# Editing a minibinder against a bacterial EVE domain-containing protein

The starting design is a 66-residue minibinder that sits mainly against the loops of a bacterial EVE domain-containing protein. All structures and effects on binding described here come from computation, not from experiment.

Target sequence: MAHWLVKSEPDAFSWQQQVENGVEPWTGVRNAQAANHLRSMAVGDRAFFYHSNVGKEIVGVVEVARTAYPDPTDETGRWVCVDVRAVGPMPQPVTLATIKATPELAEIGLVRQSRLSVMPISDEHWRLLCKMGGWKKP

Starting binder: QIEPPEGYRNNERNRYLYLEETGLVAQFEALSDADQDEWADRMNELLNEGDHAAIERYIREFFARF

The two are predicted to dock like this:
Amino acid sequence: MAHWLVKSEPDAFSWQQQVENGVEPWTGVRNAQAANHLRSMAVGDRAFFYHSNVGKEIVGVVEVARTAYPDPTDETGRWVCVDVRAVGPMPQPVTLATIKATPELAEIGLVRQSRLSVMPISDEHWRLLCKMGGWKKP
Amino acid sequence: QIEPPEGYRNNERNRYLYLEETGLVAQFEALSDADQDEWADRMNELLNEGDHAAIERYIREFFARF
Repeated sequence: MAHWLVKSEPDAFSWQQQVENGVEPWTGVRNAQAANHLRSMAVGDRAFFYHSNVGKEIVGVVEVARTAYPDPTDETGRWVCVDVRAVGPMPQPVTLATIKATPELAEIGLVRQSRLSVMPISDEHWRLLCKMGGWKKP
Repeated sequence: QIEPPEGYRNNERNRYLYLEETGLVAQFEALSDADQDEWADRMNELLNEGDHAAIERYIREFFARF
């Protein structure tokens, strides 16, 4: 099982909408590195759902339900999406400010590569972020 | 003049559409990580403000540096 973080602007697509929809195609990724991360995902991998722009916090966990396939919002054939399903909310949202204040997370891609909407999370960082957010499930 | 699409998941798609419409995708992708992050962060601010003329001006000014 690999771990990831995916960003969504809550005004465009919120955690609440992910919960209501259940399984959702993660469309609209238009960065080459982020798309390569999507191509590396496997069914059962888990990702933090991060509210970008306005919220700036990890609010939930999703699970990869379908591996990379052509993004239906892309007419060029260059871009891919995965399907994700809601697993559950973070009991305590983990803010970007708190992450930046945590020395053990200084190298996390959320901080060091702010342009990326999809990134890998090491097992060490995943466990720490789960502890910070009170996430007790696997 | 370029107008961002509505109803999309995040500003990443909108930033990409501006690069595509101006023909700057390849030049952007060749930039350092730091330069890509600088551009993306500023574009997010401008997209949130909604001033399309400012966006077009910034793109021209930013890429003129390279």

The binder's opening loop meets target E9, F13 and E24, and helix 1 lies against target R30, N31 and W79. Helix 2 forms a salt bridge to target R78, while helix 3 gathers D33, Q36, D37 and A40 around target R115. Every edit is made to the binder, and each variant is compared with its parent, the best design up to that point.

## R13->H

There is reason to expect that R13->H makes binding to the target weaker. In helix 1, R13 rests against target R30, putting two positive charges close together. Histidine eases that repulsion and hydrogen bonds to target R30 and the G28 backbone. These contacts look favorable and don't explain the loss. The edit is dropped.

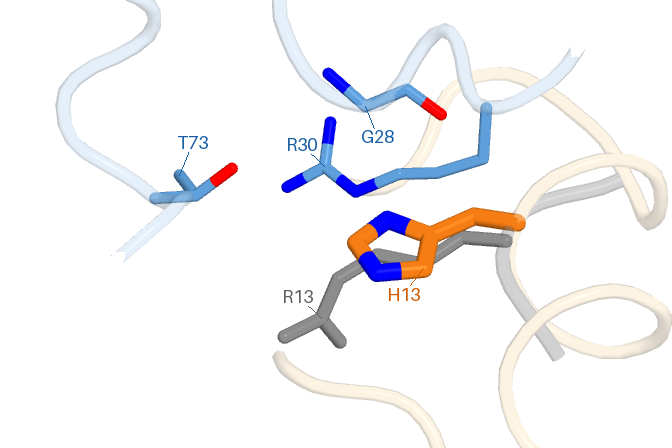
R13->H near target G28, R30 and T73, with the old side chain gray, the new one orange and target residues blue. Dashes in these pictures mark polar contacts in a single prediction; the text counts only contacts that most of the models share.

## R15->K + D33->G + D37->L

The R15->K + D33->G + D37->L variant is predicted to bind far less strongly. In the parent, R15 hydrogen bonds to the backbone of target R115, and both aspartates form salt bridges with its side chain. The variant has no reliable placement and is discarded. Removing two acids around an arginine is a plausible cause, though the edits can't be separated.

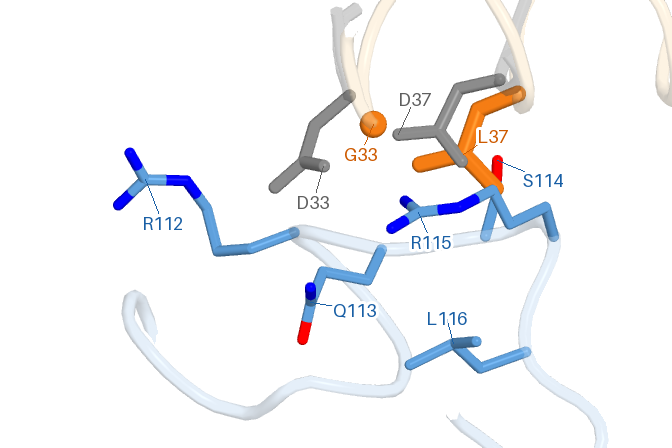
D37->L and D33->G laid onto the parent's pose, near target Q113, S114 and R115.

## Y16->S + Q36->Y + N48->Q

Due to Y16->S + Q36->Y + N48->Q, the predicted interaction is severely undermined. Binder Y16 lies against target R30 and W79, while Q36 and N48 hydrogen bond to target R115 and N53, respectively. One side chain shrinks and two grow, and without a trustworthy model of the complex, none can be singled out. The parent stays.

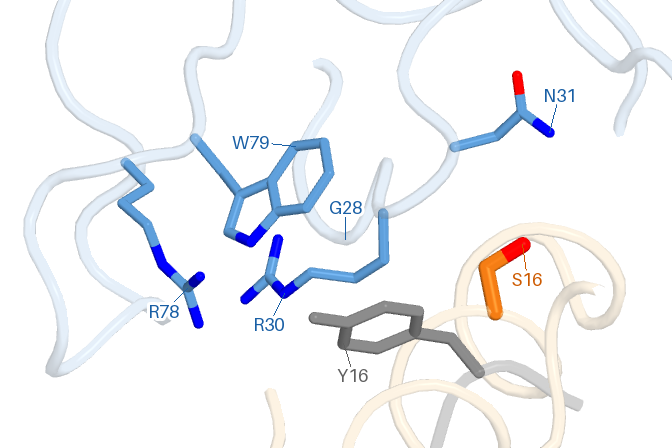
Y16->S beside target R30, R78 and W79.

## D37->E

When D37->E is introduced, the modelled complex is much weaker. D37 pairs with the charge of target R115 and hydrogen bonds to the target backbone at S114 and R115. Glutamate keeps the charge, yet no dependable binding position emerges. Its extra methylene may carry the carboxylate past those backbone partners, so aspartate is retained.

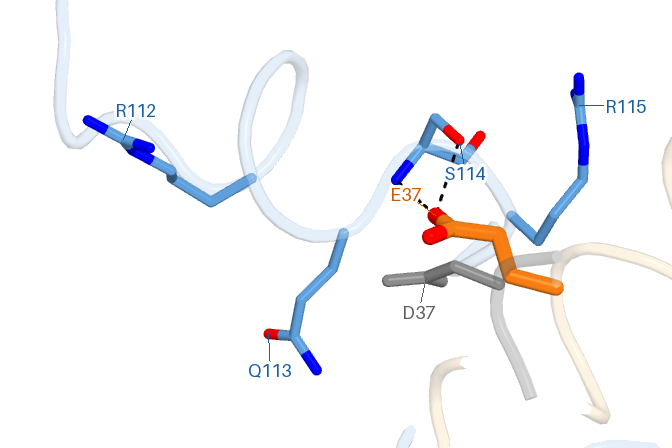
D37->E beside target Q113, S114 and R115.

## R9->N + E12->L + A40->W

There is reason to expect that R9->N + E12->L + A40->W makes binding much weaker. Binder R9 forms a salt bridge with target E24, E12 hydrogen bonds to target R30, N31 and S117, and A40 touches target R115. Lost polar contacts or tryptophan's bulk could each matter, but the variant's placement is too uncertain to tell. None is kept.

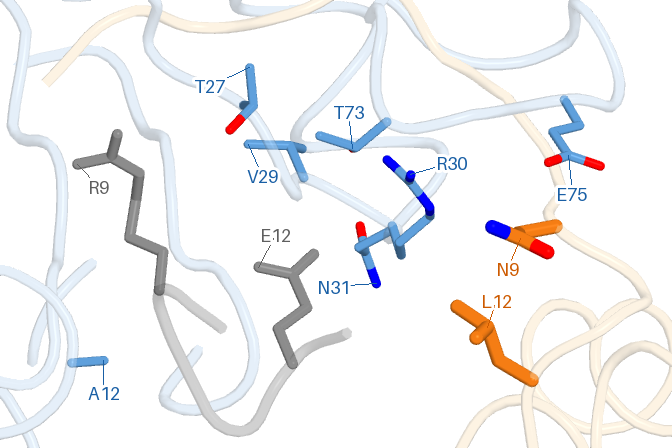
R9->N and E12->L laid onto the parent's pose, near target T27, R30 and N31.

## Y8->L + N11->L + A40->D

The Y8->L + N11->L + A40->D variant is expected to bind much less strongly. Binder Y8 only grazes target A12 and T27, while N11 hydrogen bonds to target E9 in a way that a leucine side chain cannot. Aspartate adds a charge where A40 touches target R115. No convincing complex forms to show which change hurts, and the parent stands.

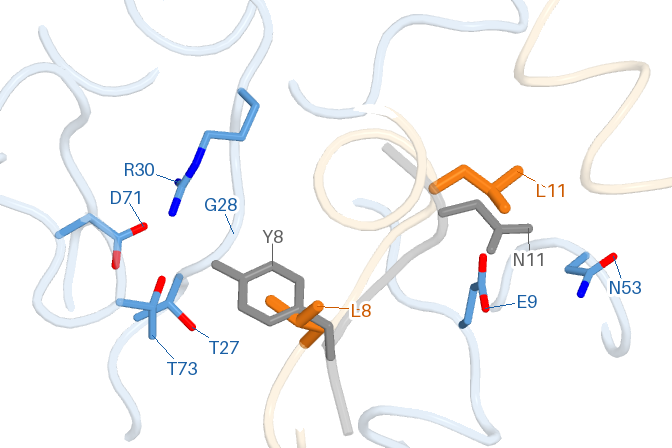
N11->L and Y8->L near target E9, T27 and N53.

## N10->S

Due to N10->S, the predicted interaction is reinforced. Loop residue N10 leans on target E9, which the smaller serine hardly reaches. Binder E12 gains contact with target V29, while N11 and R15 lose hydrogen bonds to target E9 and R115. Helix 1 may settle differently, but the contacts don't clearly explain the gain. N10->S is carried forward.

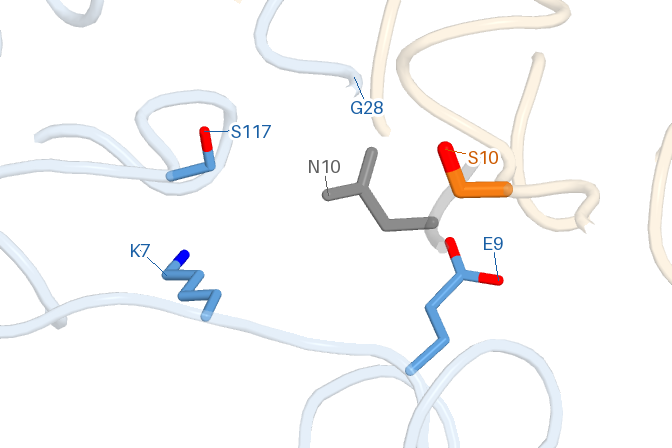
N10->S near target K7, E9 and S117.

## R13->H with S10 in place

When R13->H is introduced into this parent, the modelled complex is about as tight as before. Histidine replaces the like-charge pairing with simple contact against target R30. That brings no clear net benefit, so R13 stays.

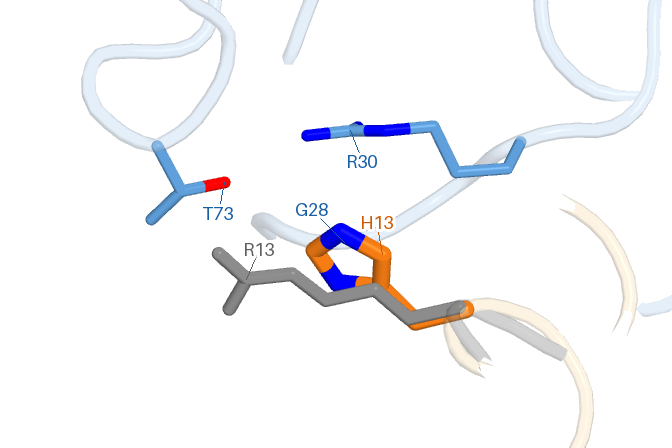
R13->H near target G28, R30 and T73.

## E29->M + Q36->F + D41->E

There is reason to expect that E29->M + Q36->F + D41->E makes binding far weaker. Methionine cannot reproduce E29's salt bridge to target R78, nor phenylalanine Q36's hydrogen bond to target R115. Glutamate lengthens the side chain that bonds to target S114. The variant can't be placed with confidence and is set aside, with the blame unresolved.

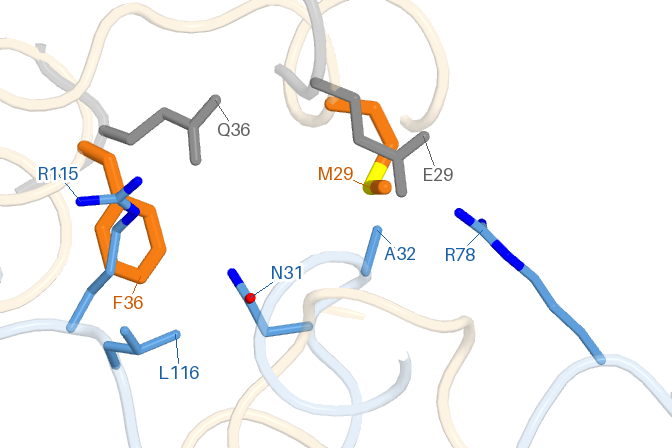
Q36->F and E29->M laid onto the parent's pose, near target R78 and R115.

## Q36->E

The Q36->E variant is predicted to bind far less strongly. Q36 lies along target R115 and hydrogen bonds to it. An acid might seem to suit that arginine, but the binding geometry becomes uncertain. With binder D33 and D37 already nearby, another negative charge may be too many. Glutamine stays.

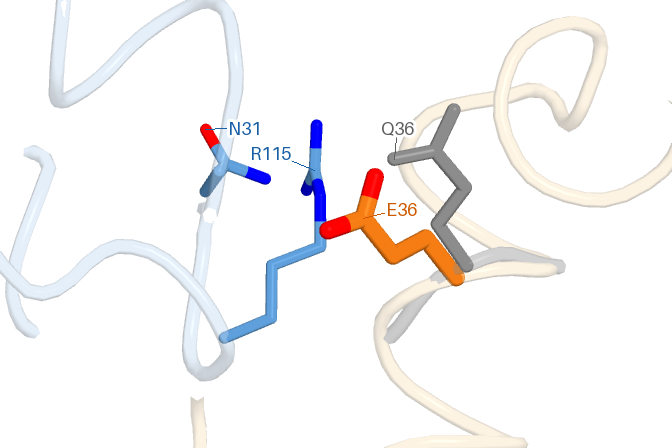
Q36->E laid onto the parent's pose, near target N31 and R115.

## D41->T

Due to D41->T, the computed interaction is badly undermined. D41 in helix 3 hydrogen bonds to target S114. Threonine is neutral, branched and shorter in reach, so it may fail to make that bond, although there is no reliable structure to confirm this. The edit is rejected.

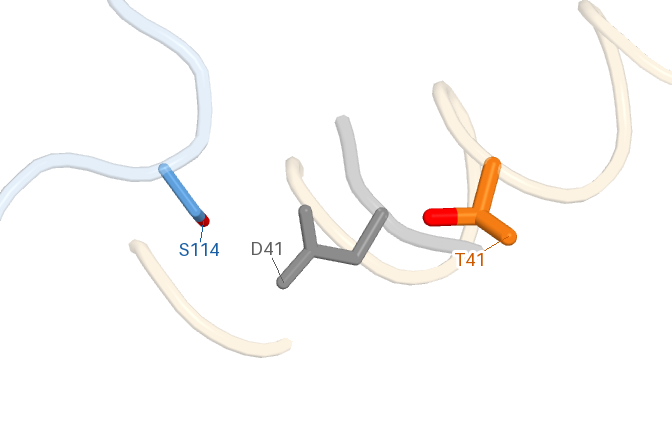
D41->T beside target S114.

## P4->K

When P4->K is introduced, the predicted complex is tighter. P4, in the opening loop, has no lasting contact with the target. Lysine forms a salt bridge with target E24 and a hydrogen bond to the target P25 backbone, and binder R9 gains a bond to the target K7 backbone. A long, positive side chain seems to suit this acidic spot, and K4 joins the parent.

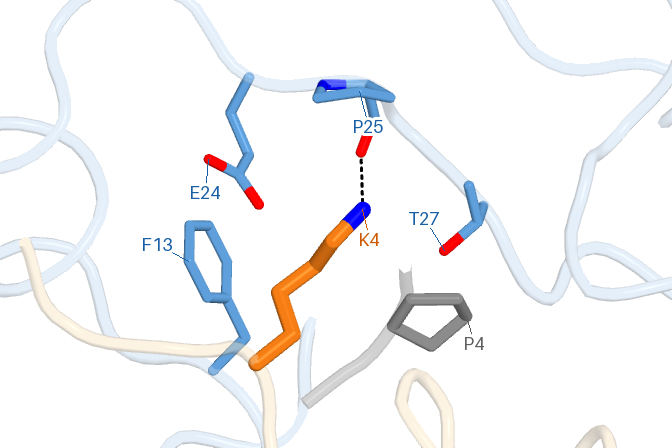
P4->K near target F13, E24 and P25, with the old binder laid onto the new pose.

## E29->W

There is reason to expect that E29->W makes binding much weaker. Tryptophan trades the salt bridge to target R78 for contact with target W79, and binder R9 loses hydrogen bonds to the target backbone at K7 and T27. Aromatic contact apparently doesn't repay these polar losses, so E29 remains.

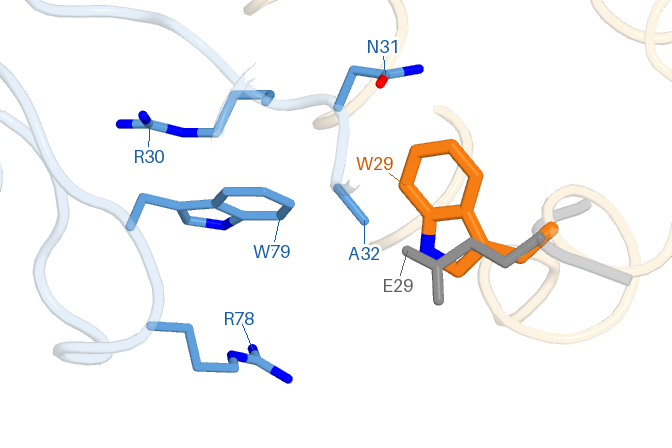
E29->W beside target R78 and W79.

## N11->H + N14->L + Y16->M

The N11->H + N14->L + Y16->M variant is predicted to bind more strongly. In helix 1, H11 keeps its backbone hydrogen bond to target E9 and now touches target N53. M16 still lies against target R30 and W79, though tyrosine's bond to target R78 is gone. Position 14 makes no consistent target contact before or after.

The binder also shifts: K4 forms a salt bridge with target E9, E6 meets target T73, and Y8 leaves target F13 and T27 while gaining a hydrogen bond to target E9. The gain may come from this reseating, and no single edit can claim it. All three are carried forward.

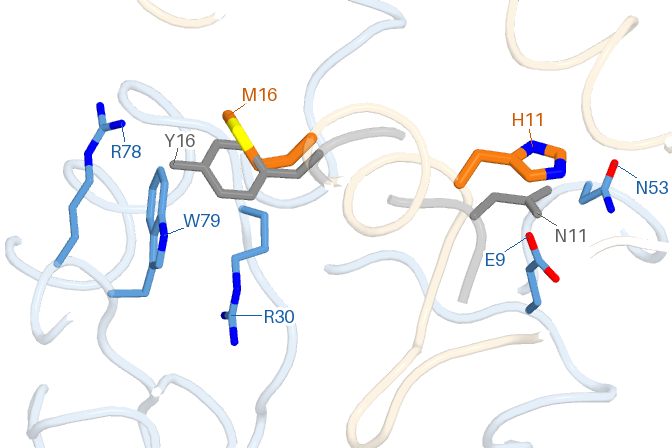
Y16->M and N11->H near target E9, R30, N53 and W79.

## E12->K

Due to E12->K, the predicted interaction is sharply undermined. Binder E12 hydrogen bonds to the target backbone at R30, N31 and S117, and to the S117 side chain. Lysine cannot accept hydrogen bonds as a carboxylate does, and it brings positive charge toward target R30. That likely explains why no credible complex is found. E12 stays.

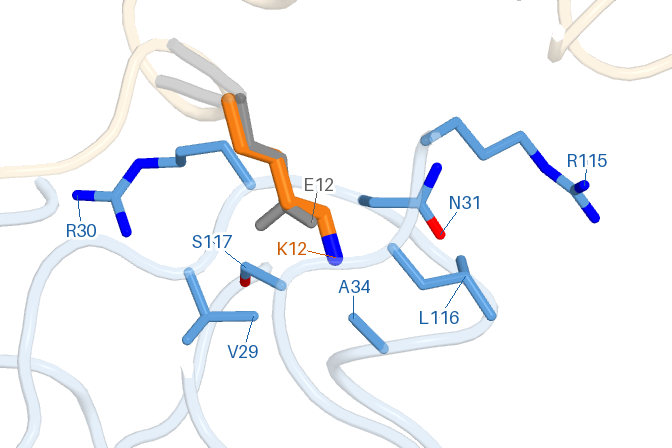
E12->K laid onto the parent's pose, near target R30, N31 and S117.

## R13->H with K4, S10, H11, L14 and M16 in place

When R13->H is introduced here, the modelled complex is tighter. Histidine keeps arginine's contacts with target G28 and R30 without the like-charge pairing. The binder G7 backbone gains a hydrogen bond to target T27, and R9 switches from that residue's backbone to its side chain. Charge relief alone can't be the reason, since the same edit is unfavorable or neutral in earlier parents. The shifted pose may be what lets it help. H13 is kept.

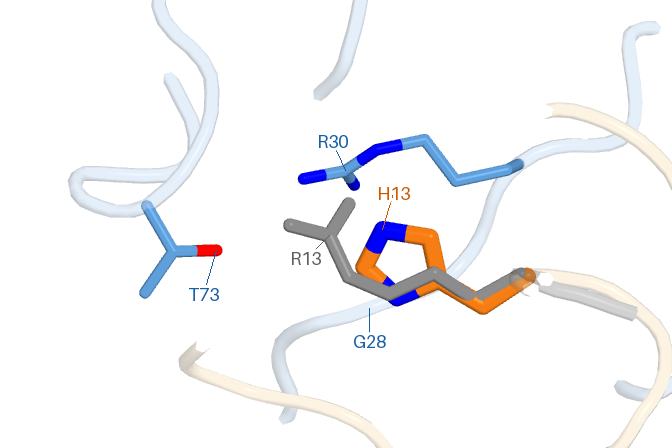
R13->H beside target G28, R30 and T73.

## D33->G

There is reason to expect that D33->G makes binding neither noticeably stronger nor weaker. Glycine gives up the salt bridge and only brushes target R115, which suggests that D37 and Q36 hold that arginine well enough. It also points toward R15->K, D37->L or the combination as the trouble in the earlier triple edit, though the parent differs. With no clear gain, D33 stays.

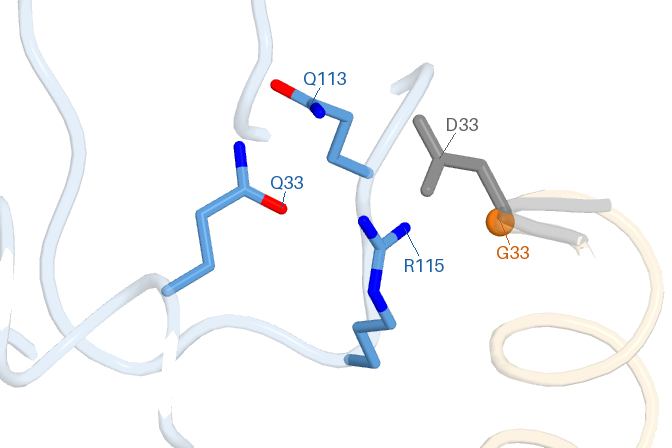
D33->G near target Q33, Q113 and R115.

## The resulting design

The best design carries P4->K + N10->S + N11->H + R13->H + N14->L + Y16->M. It is predicted to bind far more strongly than the start, with a confidently modelled interface.

Final binder: QIEKPEGYRSHEHLRMLYLEETGLVAQFEALSDADQDEWADRMNELLNEGDHAAIERYIREFFARF

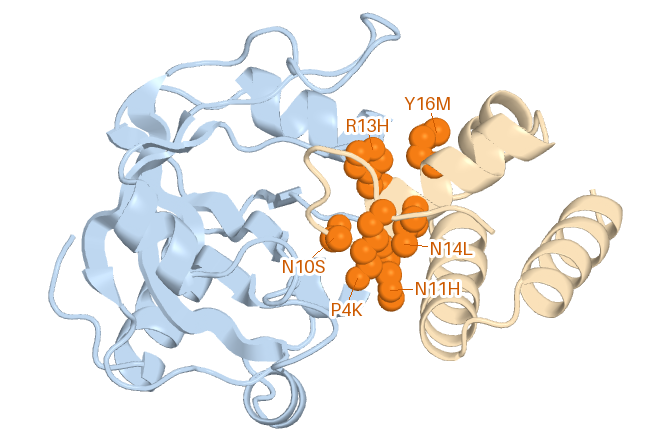
The whole final complex, with the target pale blue, the binder pale orange and side chains that differ from the start as orange spheres.

## What this target wants from a binder

The predictions favor precisely placed acids on the binder: E12 against target R30, N31 and S117, E29 opposite target R78, D37 at target R115, and D41 at target S114. Length seems to matter at position 37, where even glutamate fares badly. Neighboring position 36 favors neutral glutamine over an acid, whereas D33 appears dispensable.

The predicted gains come from the opening loop and helix 1. They favor lysine at position 4, joining R9 near target E9 and E24, and a small serine at 10. H11, L14 and M16 are supported only as a set, and H13, beside target R30, helps only in the parent that carries the other retained edits.

The models argue against reversing the charge at 12, trading the salt bridge at 29 for aromatic bulk, adding an acid at 36, lengthening 37 or putting threonine at 41.